# Editing a helical minibinder against a RAP domain-containing protein

The starting design is a 63-residue minibinder with two helices joined by a loop. Its target is a RAP domain-containing protein from Emiliania huxleyi, possibly a single domain of that protein, and at the outset the model cannot say with confidence how the binder sits on it.

Target sequence: MQGTEVTISRLQRSVAAALAAVQHGFEEEHLEPRTGYSLDLALPSSRVAVEVDGPSHFLLPDGRDVRKPNGPTLLKRRLLAAAGWRVISVPFYEWDGFATANERHTYLQGLLG

Starting binder sequence: SRAADIAHEEPYRRHYRGLIALLENKLSKQSDPVIRRAARELIAMSKRDLREVLRKLARLRAQ

All structures and outcomes here come from a structural model, so they are plausible predictions that no experiment has checked. Each mutant is made from, and compared with, the best design so far, called the parent.

## M45→E

The edit M45→E, in the binder's second helix, is predicted to stabilize the complex greatly. The binder now takes up a defined position, with E45 forming a salt bridge to target R78. Methionine is uncharged, whereas glutamate offers a negative carboxylate to the positive arginine, and this pairing probably helps locate the helix on the target. The mutant becomes the parent.

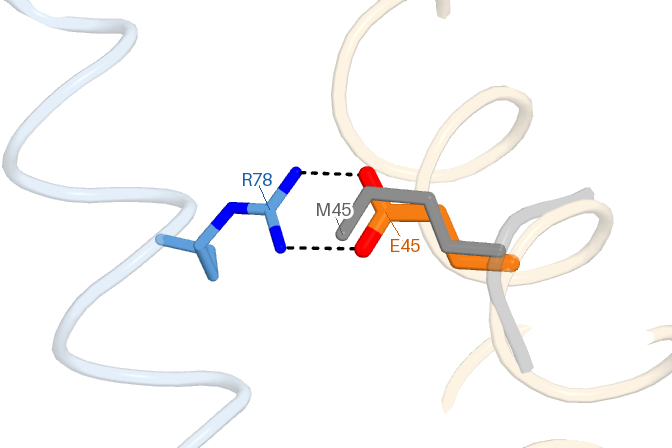
Binder edit M45→E beside target R78, with the old side chain in gray, the new one in orange and the target residue in blue. Dashes in these pictures mark polar contacts in a single prediction; the text goes by what most predictions agree on, which may be fewer bonds.

## E45→Q

For E45→Q, at the same position, the predicted effect is negative. The salt bridge to target R78 disappears, and glutamine finds no lasting contact in its place. Because glutamine is nearly the same size and shape as glutamate, the comparison suggests that charge is what matters here. The parent keeps E45.

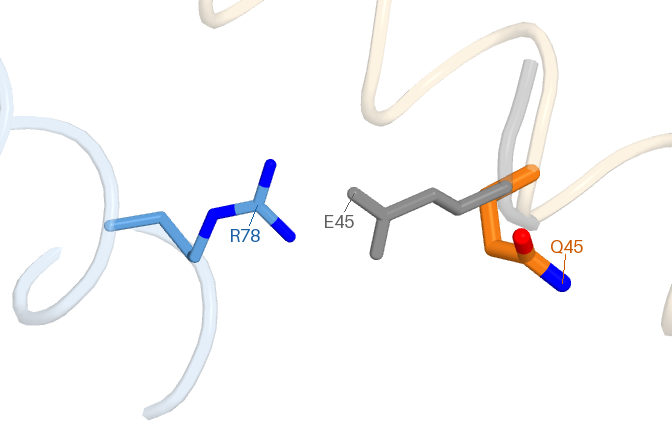
Binder edit E45→Q, shown with target R78.

## L54→E

Further along the second helix, L54→E leaves the predicted stability about the same. Neither side chain is in steady contact with the target. Elsewhere, binder Q30 gains a hydrogen bond to the backbone of target R34, while binder Y16 loses one to target K68. A glutamate without a partner seems to offer little, and the edit is not carried forward.

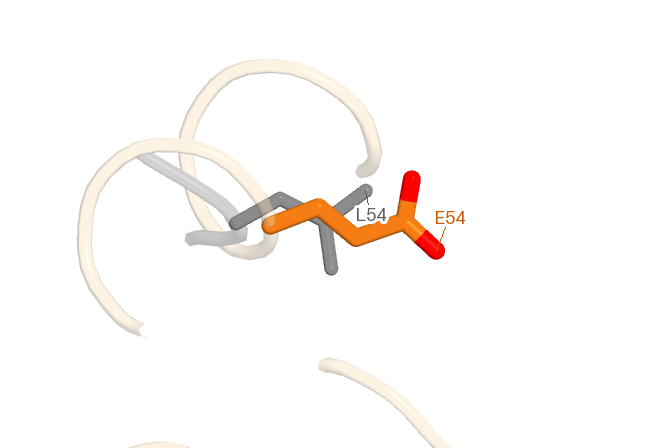
Binder edit L54→E, with no target residue near enough to be drawn.

## D32→G

In the binder's loop, D32→G is predicted to destabilize the complex severely. The parent's D32 lies against target R34 and forms a salt bridge with it, whereas the mutant cannot be placed reliably. Glycine removes the charged side chain and makes the backbone more flexible, and either change could contribute. D32 stays.

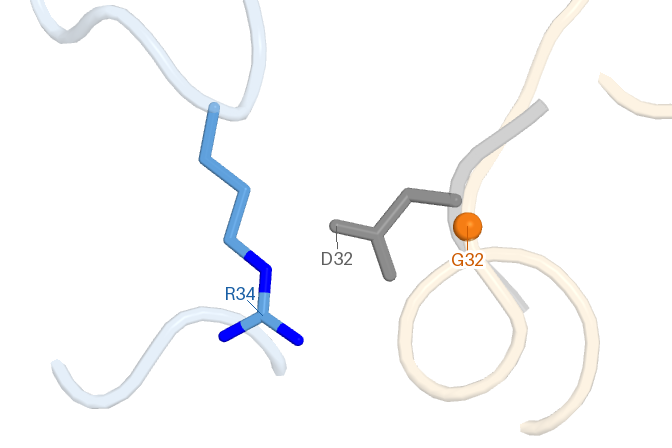
Binder edit D32→G next to target R34.

## L42→T

The edit L42→T, in the second helix, has a negative predicted effect. Leucine rests against target L74 and R78, while threonine only grazes R78. Arginine has a hydrocarbon stem beneath its charged tip, so it can serve as a packing surface much as a nonpolar residue does. The shorter, more polar threonine probably covers this surface less well, and the parent retains L42.

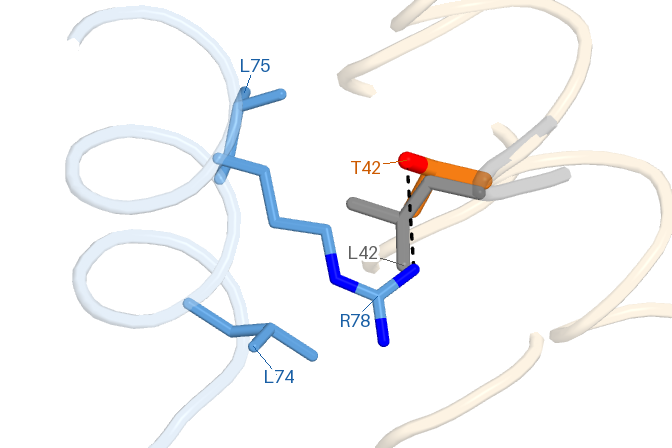
Binder edit L42→T among target L74, L75 and R78.

## L19→R

With L19→R, in the first helix, the predicted effect is strongly negative. The parent's leucine sits against target G71, and with arginine the model no longer settles on a binding position. Glycine has no side chain, so it lets a partner approach the target's helical backbone closely. A long, charged residue that needs water around it is likely a poor match for such a spot. The edit is dropped.

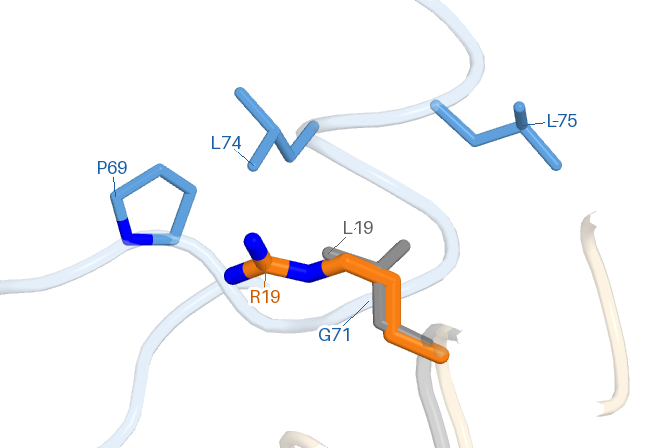
Binder edit L19→R with target P69, G71, L74 and L75.

## L22→Y

One helical turn along, L22→Y is predicted to destabilize the complex. Leucine contacts target P72, whereas tyrosine leans on target L75 instead. The switch suggests that the large, flat ring cannot occupy the space as leucine does, and that its new contact does not make up the difference. L22 remains.

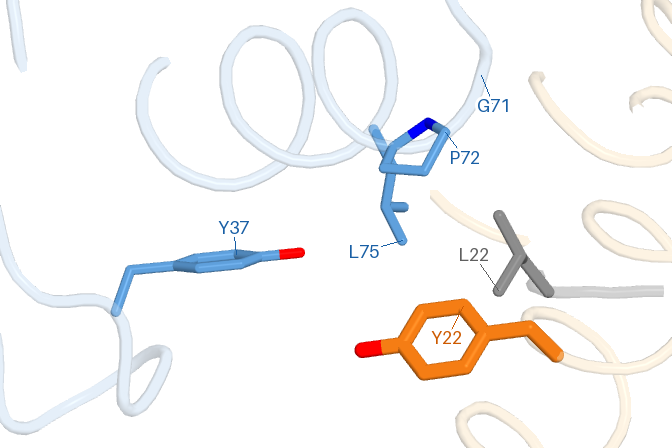
Binder edit L22→Y near target Y37, G71, P72 and L75.

## H8→T

Near the start of the first helix, H8→T has an essentially neutral predicted effect. Histidine makes a hydrogen bond to target D62 and touches target R64, while threonine keeps no steady contact. Those interactions apparently add little, a reminder that a hydrogen bond seen in a structure need not be important to it. The parent is unchanged.

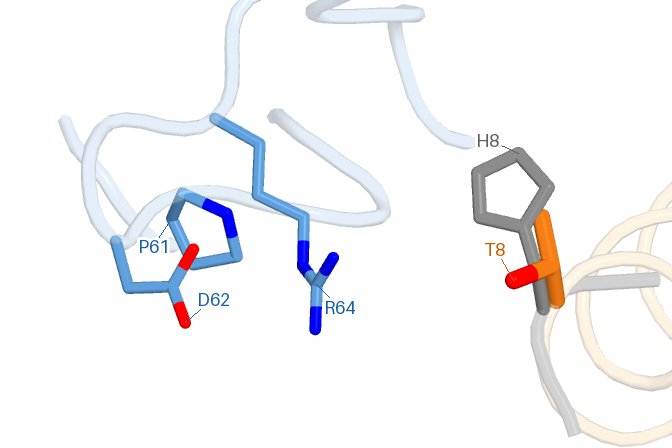
Binder edit H8→T alongside target P61, D62 and R64.

## A38→R

The second-helix edit A38→R is predicted to stabilize the complex. Alanine only just reaches target L79 and A82, but arginine lies against both. These partners are nonpolar, so the benefit probably comes from arginine's long stem more than from its charge.

Other contacts shift too, and may affect the outcome. Binder Q30 gains a hydrogen bond to the backbone of target R34, binder Y16 loses its hydrogen bond to target K68, and binder V34 loses contact with target A82. This mutant, carrying E45 and R38, becomes the parent.

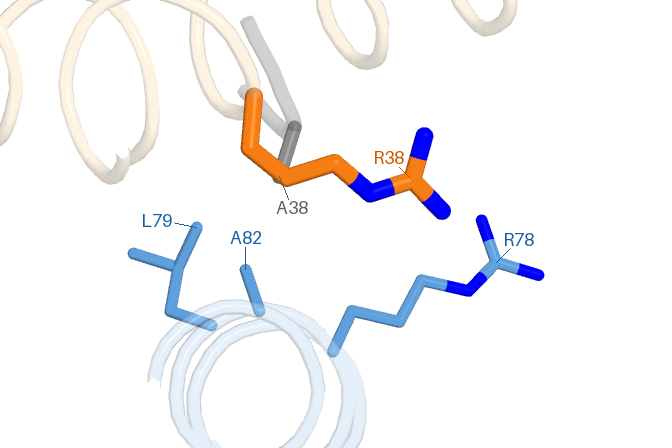
Binder edit A38→R with target R78, L79 and A82.

## L22→F

Back in the first helix, L22→F has a large negative predicted effect. In the current parent, leucine fits against target G71 and P72, and with phenylalanine the binder's placement becomes uncertain. Both aromatic replacements thus fare worse than leucine, which points to a problem of bulk or shape. The contacts do not explain why phenylalanine costs more than tyrosine, and the two edits are made in different parents. L22 is kept.

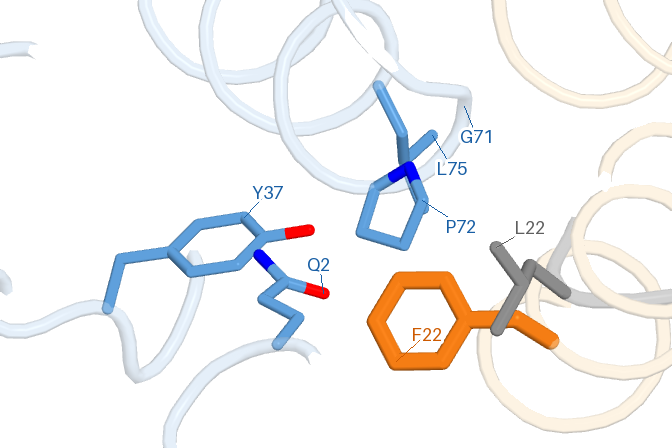
Binder edit L22→F amid target Q2, Y37, G71, P72 and L75.

## L42→I

The edit L42→I is predicted to destabilize the complex. Both side chains touch target R78, so the contacts alone do not account for the result. Isoleucine, like the threonine tried earlier, branches right next to the backbone, which changes its reach and is generally less favorable in a helix. That shared feature may be why neither matches leucine, which stays in the parent.

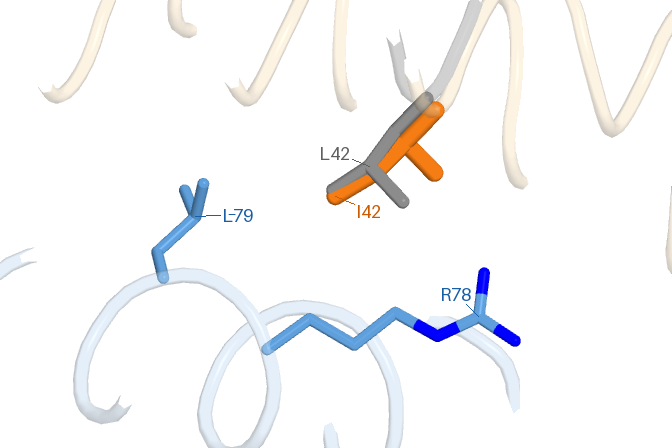
Binder edit L42→I beside target R78 and L79.

## I35→W

Early in the second helix, I35→W is predicted to destabilize the complex sharply. The binder's isoleucine nestles among target T35, L79, A82 and A83, while the tryptophan mutant has no dependable binding position. A side chain with neighbors on several sides has little room to grow, and the double ring probably crowds them. The edit is set aside.

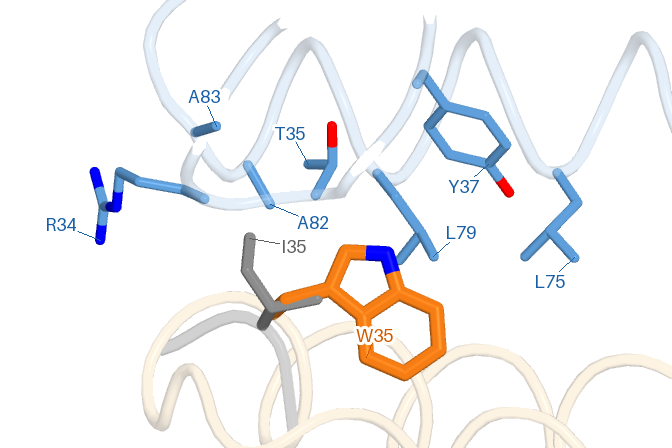
Binder edit I35→W, laid onto the parent's pose, with target R34, T35, Y37, L75, L79, A82 and A83.

## I35→Y

The predicted effect of I35→Y is also strongly negative. Isoleucine's fit against target T35, L79, A82 and A83 again gives way to an uncertain arrangement. Tyrosine is smaller than tryptophan but still long and rigid, so the pair of results suggests that this site suits a compact nonpolar group. The binder keeps I35.

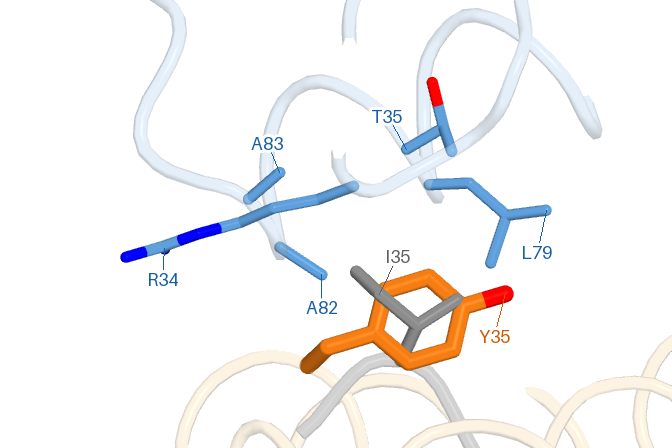
Binder edit I35→Y with target R34, T35, L79, A82 and A83.

## D32→T

The loop edit D32→T is predicted to destabilize the complex greatly. Aspartate forms the salt bridge with target R34, and with threonine the model cannot position the binder confidently. Threonine does not loosen a backbone as glycine does, yet it fares similarly. Loss of the carboxylate is the simplest explanation for both, and D32 is retained.

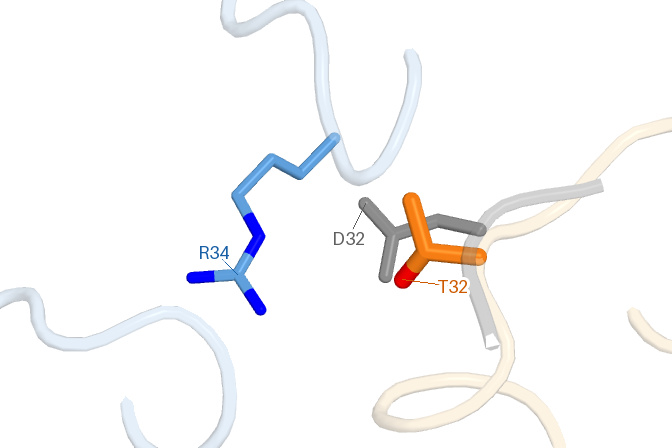
Binder edit D32→T facing target R34.

## L42→D

For L42→D, the predicted effect is negative and large. Leucine lies along target R78, whereas the aspartate mutant lacks a well-defined placement. An acid near an arginine might look attractive, given the salt bridge made by binder E45. Position 42, however, appears to need nonpolar packing, which a short, charged side chain with a weak helical tendency supplies poorly. The edit is not kept.

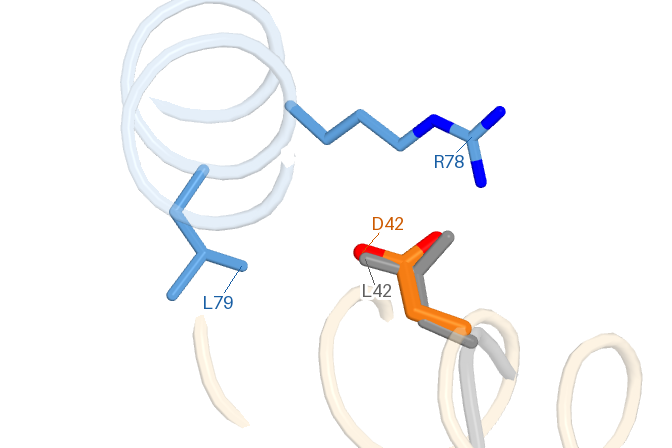
Binder edit L42→D, superimposed on the parent's pose, with target R78 and L79.

## L23→T

In the first helix, L23→T has a strongly positive predicted effect. Threonine touches target L75, as leucine did, but binder L22, K26 and L42 now reach L75 as well. A reasonable inference is that the smaller side chain makes room for both helices to close around this target leucine. An edit's value can therefore lie in what it lets its neighbors do. The mutant becomes the parent, carrying T23, R38 and E45.

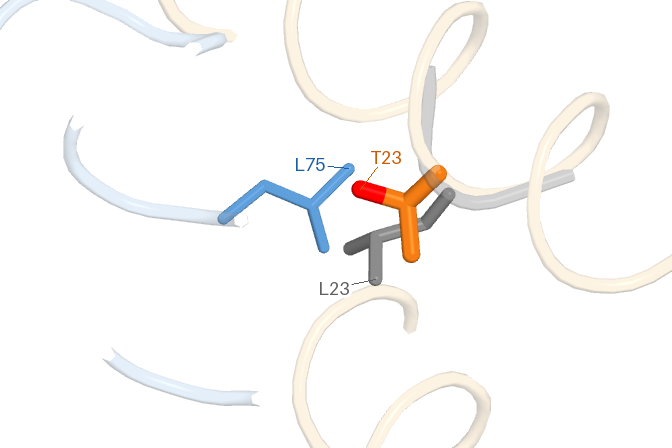
Binder edit L23→T against target L75.

## L19→K

The edit L19→K is predicted to destabilize the complex severely. Leucine still covers target G71 in this parent, and lysine leaves the binding position unresolved. The result echoes the arginine mutant and supports the idea that this close approach to the target's backbone cannot comfortably house a long, positively charged side chain. L19 stays.

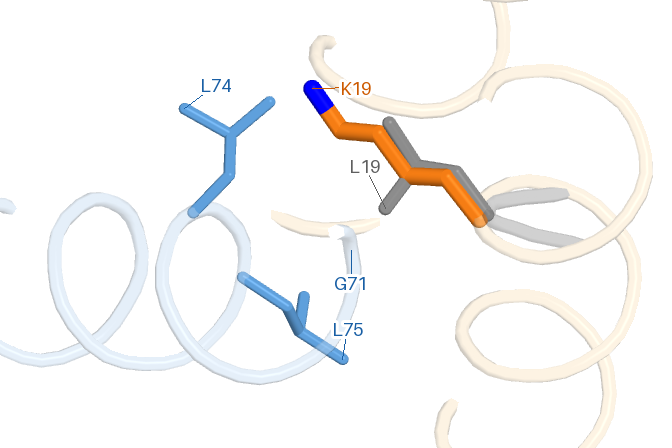
Binder edit L19→K, overlaid on the parent's pose, with target G71, L74 and L75.

## Y12→M

With Y12→M, in the first helix, predicted stability hardly changes. Methionine contacts target L59 and K68, just as tyrosine does. A flexible nonpolar chain seems able to do the same job, so neither the ring nor its hydroxyl appears essential. With no clear gain, the parent keeps Y12.

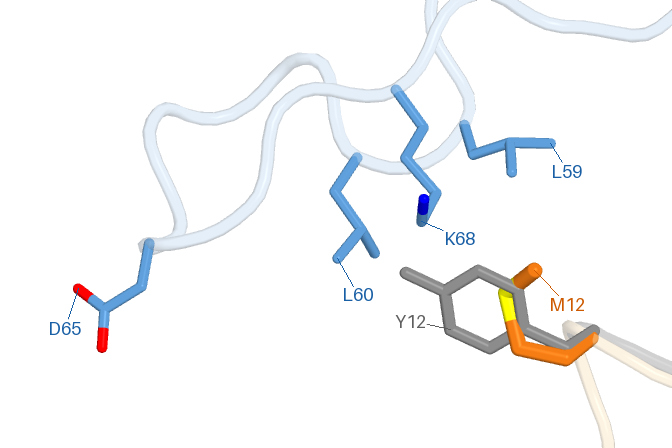
Binder edit Y12→M near target L59, L60, D65 and K68.

## T23→D

The edit T23→D has a strongly negative predicted effect. Threonine rests on target L75, while the aspartate mutant cannot be placed with confidence. Being smaller than leucine is evidently not enough. Threonine can present a methyl group to the target's leucine, whereas aspartate would probably bring an unpaired charge into a nonpolar contact. T23 is retained.

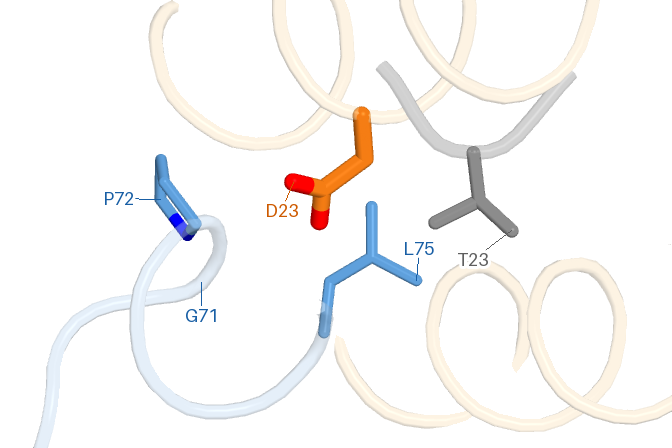
Binder edit T23→D with target G71, P72 and L75.

## The final design

The best design overall combines M45→E, A38→R and L23→T. Its complex is predicted to be far more stable than that of the starting design, and its interface is modelled with confidence.

Final binder sequence: SRAADIAHEEPYRRHYRGLIALTENKLSKQSDPVIRRRARELIAESKRDLREVLRKLARLRAQ

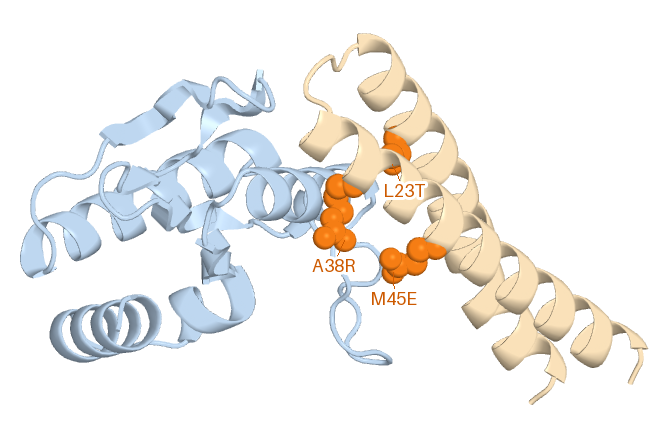
The whole final complex, with the target in pale blue, the binder in pale orange and the side chains that differ from the start as orange spheres.

## What this target wants from a binder

The predictions favor a binder that covers the largely nonpolar helical surface running from target G71 to A83 and pairs the nearby arginines with acids. Binder D32 meets target R34, and binder E45 meets target R78. At both positions, every uncharged alternative examined fares worse.

Across the nonpolar surface, shape appears to matter as much as hydrophobicity. In the binder's first helix, the favored residues are leucine at 19 over target G71, leucine at 22 against target P72 and L75, and the small, uncharged threonine at 23 beside target L75. In the second, they are a compact isoleucine at 35 among target T35, L79, A82 and A83, a long-stemmed arginine at 38 across target L79 and A82, and leucine at 42 against target L75 and R78.

Other binder residues complete the modelled interface, although no edit tests them. H15 touches target L59 and N70, and Q30 makes a hydrogen bond to the backbone of target R34. K26 makes one to the backbone of target T35 while lying against target Y37, L75 and L79. Binder positions 8, 12 and 54 tolerate the replacements tried.

The predictions disfavor aromatic rings at binder positions 22 and 35, positive charge at 19, aspartate at 23 or 42, and branching next to the backbone at 42. They favor side chains sized to the available space, with acids placed where they can reach an arginine's charged tip without displacing nonpolar packing.